# Minibinder design review: the KEOPS Pcc1-like subunit

The target was the Pcc1-like subunit of the KEOPS complex from Ignisphaera aggregans.

Target sequence: MNVVNTLSNKADLVLNLSGDECNMTEIIYNSIFAEVINPANVGKIITKITLDNCSIKIHVEADTISHLRAFLNSILYLINTSIGIIKIGKEFKQSQTQK

Starting binder: NDEAEELLARFPVVIGLIKYLYREPSEEIEDEEEKEKEIRELMELIVDFLLNNLKEQGVIDDEEFDEDFDEFVEALIEISEEQ

All structures and outcomes here are a model's predictions, plausible but not verified by experiment.

## 1. L17->M/L42->R

With L17->M/L42->R, the binder was predicted to hold the target less firmly than the starting baseline. In helix 2, L17 had packed against target S31, S82 and I85, and in helix 3, L42 had met target F92. The mutant could not be placed reliably. Arginine brought charge to a nonpolar contact, but either mutation could have been responsible.

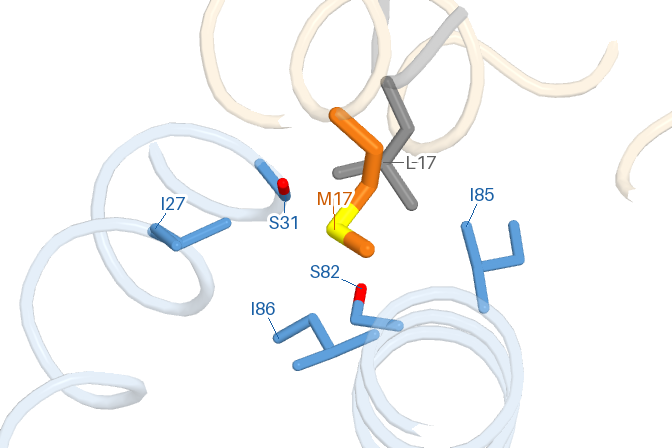
L17->M beside target S31, S82 and I85, with the old side chain gray, the new one orange and target residues blue. Dashes in these pictures mark polar contacts in a single prediction; the text goes by what most predictions agree on, which may be fewer bonds.

## 2. F49->V/L50->G

Computationally, the binder carrying F49->V/L50->G bound unfavorably compared with the baseline. F49 in helix 3 had covered target G84, I85 and I88, while L50 only grazed target T81 and I85. No dependable complex emerged. Valine offers less surface and glycine tends to loosen helices, so both may have contributed.

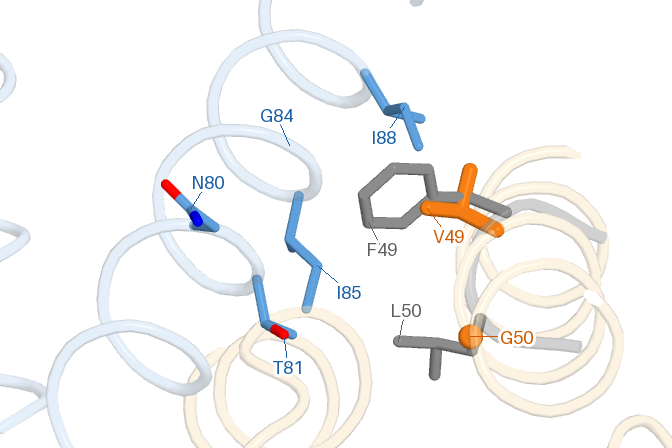
F49->V/L50->G overlaid on the earlier pose, near target T81, G84, I85 and I88.

## 3. L17->Q

Once the binder underwent L17->Q, its complex was expected to form less readily. The new contacts were uncertain, but a polar amide probably replaced leucine poorly against target I85, despite the serines nearby.

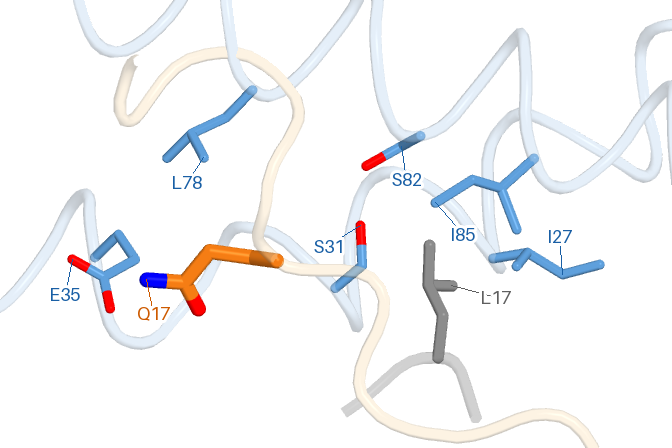
L17->Q overlaid on the earlier pose, near target S31, S82 and I85.

## 4. I46->W

Predicted engagement of the target by the I46->W mutant waned. I46 in helix 3 had rested on target I85, and the mutant found no convincing position. The much larger indole may have crowded this spot.

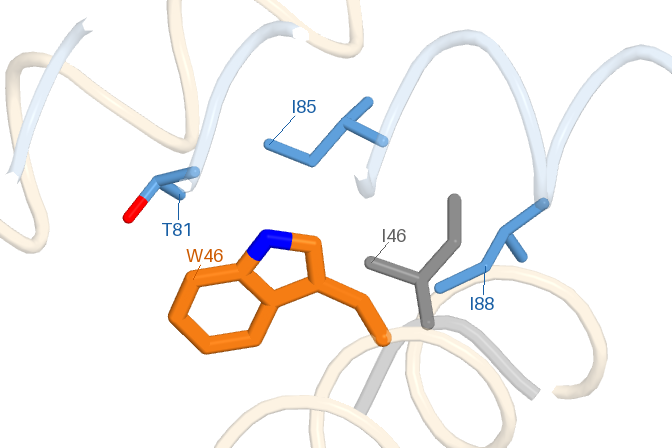
I46->W beside target T81, I85 and I88.

## 5. F11->H/L21->K

The predicted effect of F11->H/L21->K on affinity was detrimental. The binder's loop residue F11 had lain against target Y77 and T81, and L21 in helix 2 had brushed target I86 and K93. The mutant's placement was unclear. Both mutations reduced hydrophobicity, and lysine may also have been repelled by target K93.

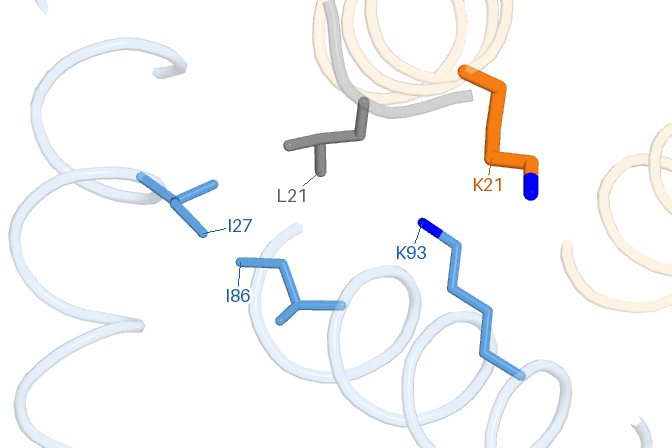
L21->K overlaid on the earlier pose, near target I27, I86 and K93.

## 6. E41->N/L42->G

With E41->N/L42->G, the modelled binder held the target less firmly. Both helix 3 residues had packed against target F92. The model gave no trustworthy complex, perhaps because the mutations left that ring less covered and destabilized the helix.

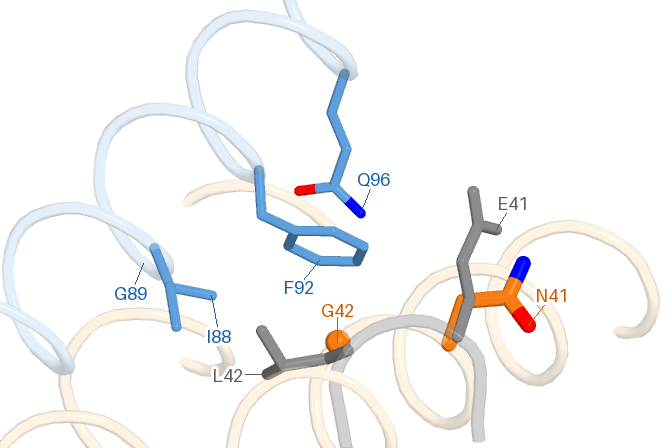
E41->N/L42->G beside target I88, G89, F92 and Q96.

## 7. L21->N

Computationally, the L21->N mutant bound less favorably than the baseline and lacked a reliable placement. The binder's leucine had made only glancing contact with target I86 and K93, which hardly explained the loss. It may have sheltered the interface edge or supported helix 2.

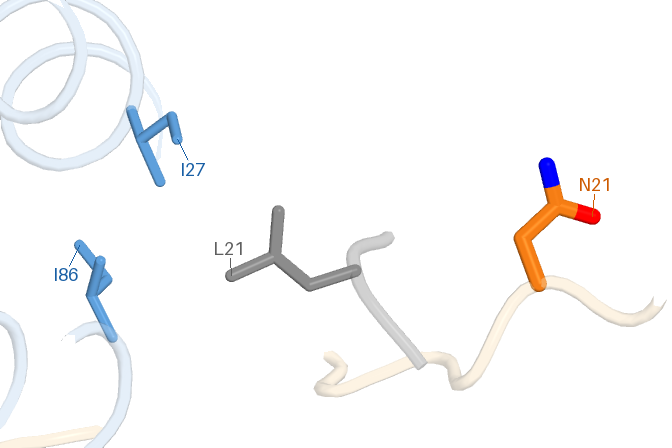
L21->N overlaid on the earlier pose, near target I27 and I86.

## 8. Y22->I

After Y22->I, the complex was expected to form about as readily as before. Neither side chain at this helix 2 position touched the target consistently, although binder L21 gained contact with target G89. The mutation was not kept.

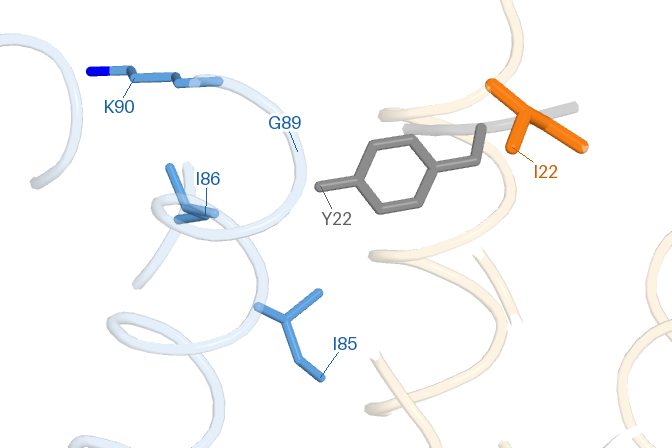
Y22->I beside target I85, I86, G89 and K90.

## 9. L42->A

Modelled engagement by the L42->A mutant weakened, and its position on the target was uncertain. Alanine suits helices, so lost packing against target F92 was the likelier cause. The earlier arginine and glycine mutants also fit a need for a sizeable nonpolar side chain here.

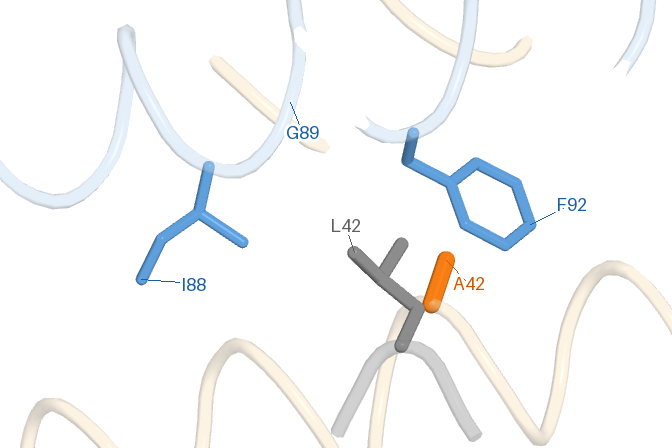
L42->A beside target I88, G89 and F92.

## 10. E38->Q

The predicted effect of E38->Q on affinity was strongly beneficial. In helix 3, glutamine kept glutamate's contact with target F92 and added packing and a hydrogen bond with target Q96. A neutral amide, able to donate and accept hydrogen bonds, plausibly suited these neighbors better than a carboxylate.

The binder also shifted: its R10 reached target L78 and I85, its P12 met target S31, and its L17 left target S31 and S82. This mutant became the baseline.

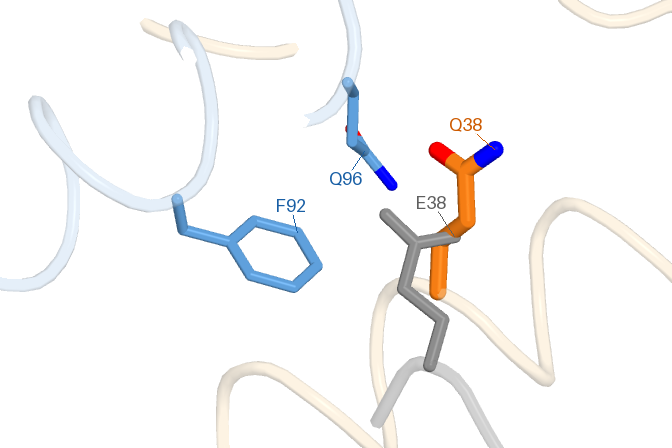
E38->Q beside target F92 and Q96.

## 11. Q38->K/F49->Y

With Q38->K/F49->Y, the binder was predicted to grip the target less firmly. Lysine preserved the contacts with target F92 and Q96, hydrogen bond included. Tyrosine stayed on target G84, I85 and I88 but lost the T81 contact that F49 made in this baseline.

Binder F11 gained target Y77 and T81, while binder R10 left target I85 and binder Q57 lost a hydrogen bond to target Y77. The added hydroxyl may have disturbed the fit, though the lysine could not be excluded.

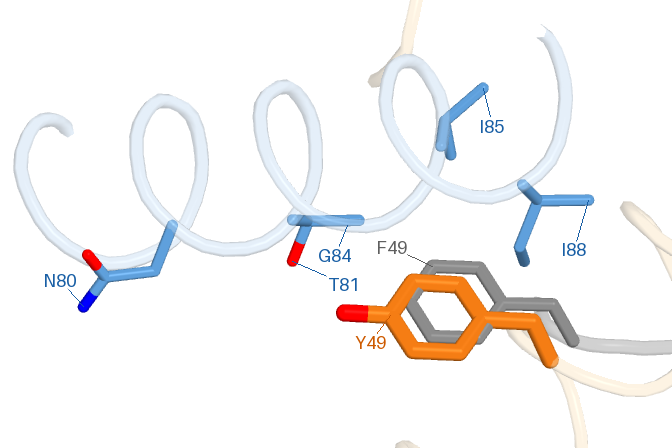
F49->Y beside target T81, G84, I85 and I88.

## 12. E6->D/F49->V

Computationally, the binder carrying E6->D/F49->V bound far less favorably than the baseline. E6 in helix 1 had touched target Y77, and F49 had spanned target T81, G84, I85 and I88. Both side chains shrank, and no credible arrangement resulted. This second loss involving valine cast suspicion on removing the ring, without isolating it.

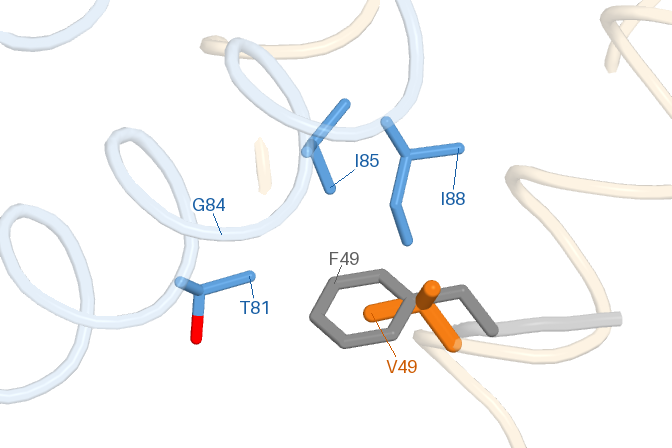
F49->V beside target T81, G84, I85 and I88.

## 13. V14->Q/K37->R

After V14->Q/K37->R, the complex was expected to form more readily. In helix 2, glutamine retained valine's contact with target I85 and also packed against and hydrogen-bonded to target T81. In helix 3, arginine formed a hydrogen bond with target Q96, where lysine had made no lasting contact. Either new bond could have helped.

The binder moved again, bringing its V13 onto target E35 and L78 and its L17 back to target S82. Its R10 and P12 lost their recently gained contacts. Both mutations entered the baseline.

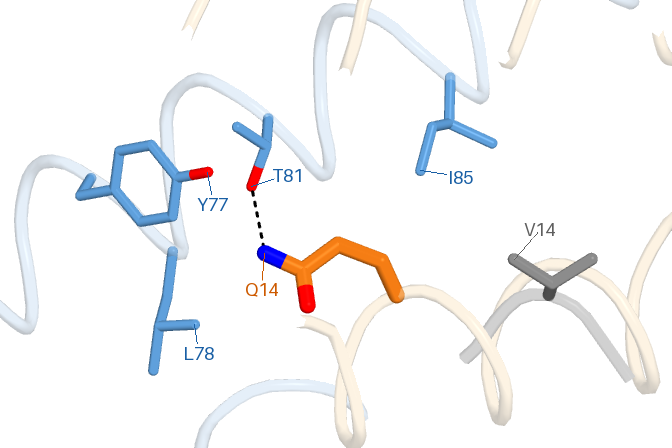
V14->Q with the old binder overlaid on the new pose, near target L78, T81 and I85.

## 14. L17->M

Predicted engagement by the L17->M mutant waned. Methionine kept leucine's contacts with target S82 and I85 and added S31 and I86, but binder V13 lost target E35 and binder L21 lost target I86. The longer, more flexible chain may have displaced its neighbors. Together with the glutamine result, this suggested that leucine's shape mattered as well as its hydrophobicity.

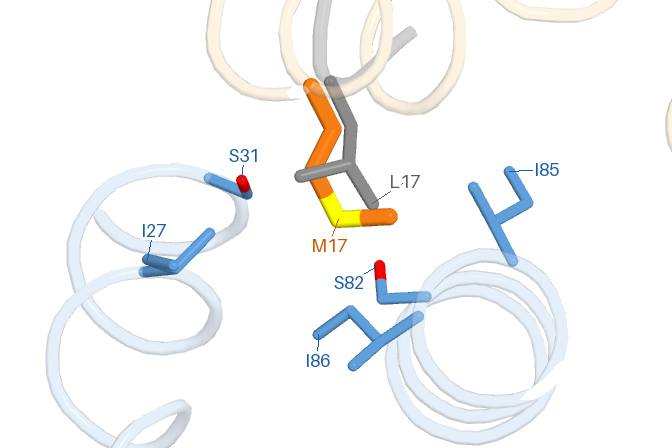
L17->M beside target S31, S82, I85 and I86.

## 15. N1->S/N53->V

The expected effect of N1->S/N53->V on affinity was beneficial. Neither residue at the binder's N-terminus made steady contact. In helix 3, N53 had only skimmed target Y77 and T81, whereas valine packed against both. A small nonpolar group suits an aromatic ring and a threonine methyl, making valine the likelier contributor, although it was not tried alone. Both mutations were carried forward.

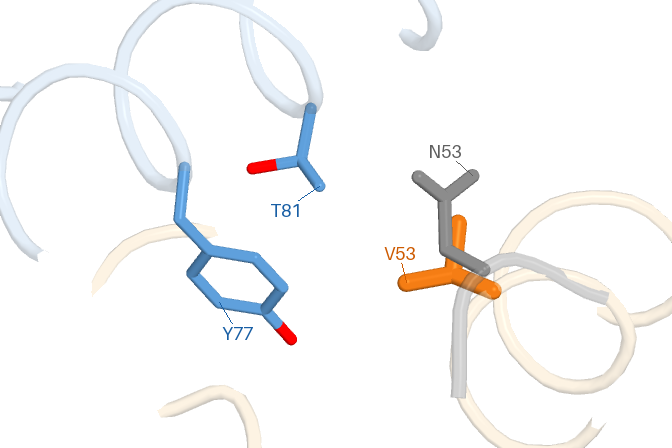
N53->V beside target Y77 and T81.

## 16. F11->D

With F11->D, the binder was predicted to hold the target far less firmly, and could not be positioned with confidence. F11's faint contact with target Y77 in this baseline did not explain so large a loss. The ring may have supported the binder's own loop, consistent with the earlier histidine mutant.

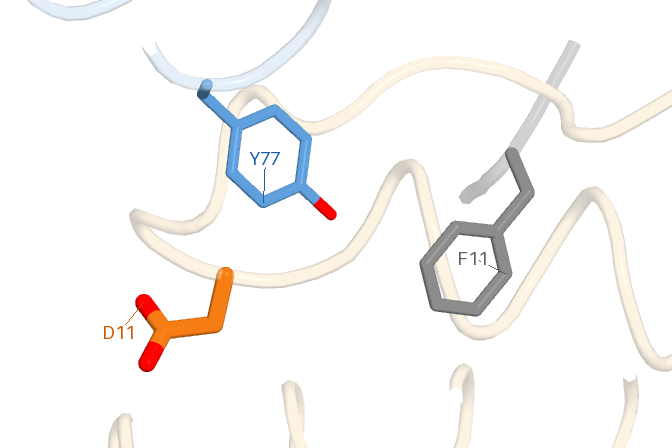
F11->D overlaid on the earlier pose, near target Y77.

## 17. V13->A/F49->H

Computationally, the V13->A/F49->H mutant compared very unfavorably with the baseline. In helix 2, alanine kept target L78 but lost S31 and E35. Histidine hydrogen-bonded to the backbone of target T81 but gave up I85.

Binder Q14 traded its bond to target T81 for one to the target L78 backbone. Binder L17 replaced L21 on target I86, and binder L45 left target F92. The new polar contacts apparently did not repay the lost packing.

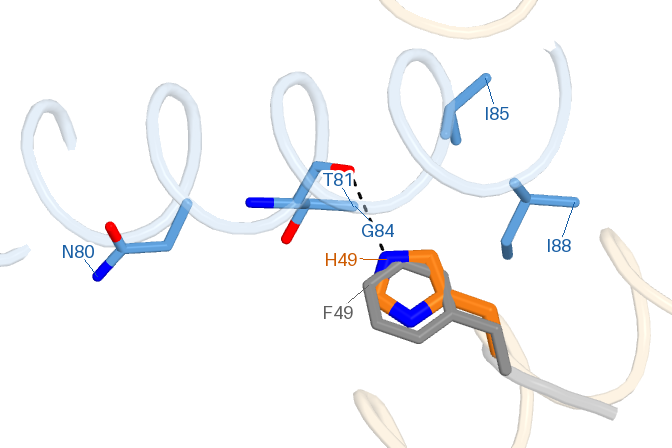
F49->H beside target T81, G84, I85 and I88.

## 18. F49->H/Q57->M

After F49->H/Q57->M, the complex was expected to form far less readily. Histidine again bonded to the target T81 backbone and stayed on G84 and I88, but lost packing with T81 and I85. Methionine in helix 3 packed against target Y77, which glutamine had only grazed, and binder F11 did too. Two large losses sharing histidine pointed to a poor match with this nonpolar patch, though neither isolated it.

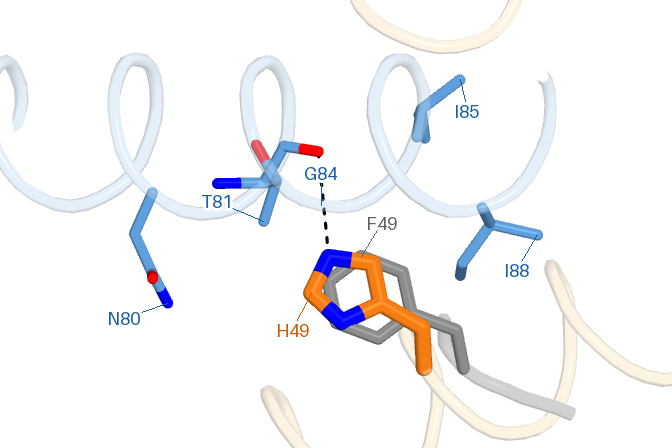
F49->H beside target T81, G84, I85 and I88.

## The final design

The best design was the mutant from section 15, carrying N1->S/V14->Q/K37->R/E38->Q/N53->V. It was predicted to bind far better than the start, with a confidently modelled interface.

Final sequence: SDEAEELLARFPVQIGLIKYLYREPSEEIEDEEEKERQIRELMELIVDFLLNVLKEQGVIDDEEFDEDFDEFVEALIEISEEQ

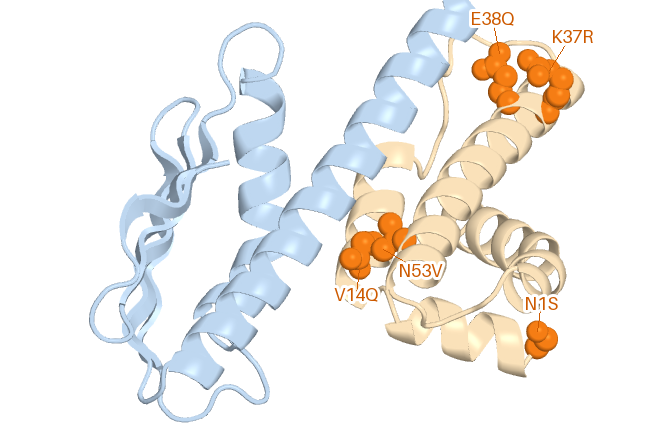
The final complex, with the target pale blue, the binder pale orange and side chains that differ from the start as orange spheres.

## What this target wants from a binder

The predictions favored nonpolar packing along the target helix bearing T81, I85 and F92. Binder F49 covered target T81, G84, I85 and I88, and every mutant replacing it fared worse, though always with a second mutation. Leucine was preferred at binder position 17, against target S82 and I85; at 21, against I27 and I86; and at 42, joining binder E41 and L45 around target F92. Binder V13 met target S31, E35 and L78, I18 met target I85, and V53 met target Y77 and T81.

Polar groups were favored where they added hydrogen bonds while preserving packing: binder Q38 and R37 with target Q96, and binder Q14 with target T81. Only Q38 was shown to help alone. Binder Y22 ended up bonded to the backbone of target I85 and G89, so its earlier tolerance of isoleucine may no longer apply.

The predictions argued against shrinking binder L42 or F49, making positions 11, 17, 21 or 49 polar, and putting methionine at 17 or tryptophan at 46. They also favored keeping F11, despite its light contact with the target.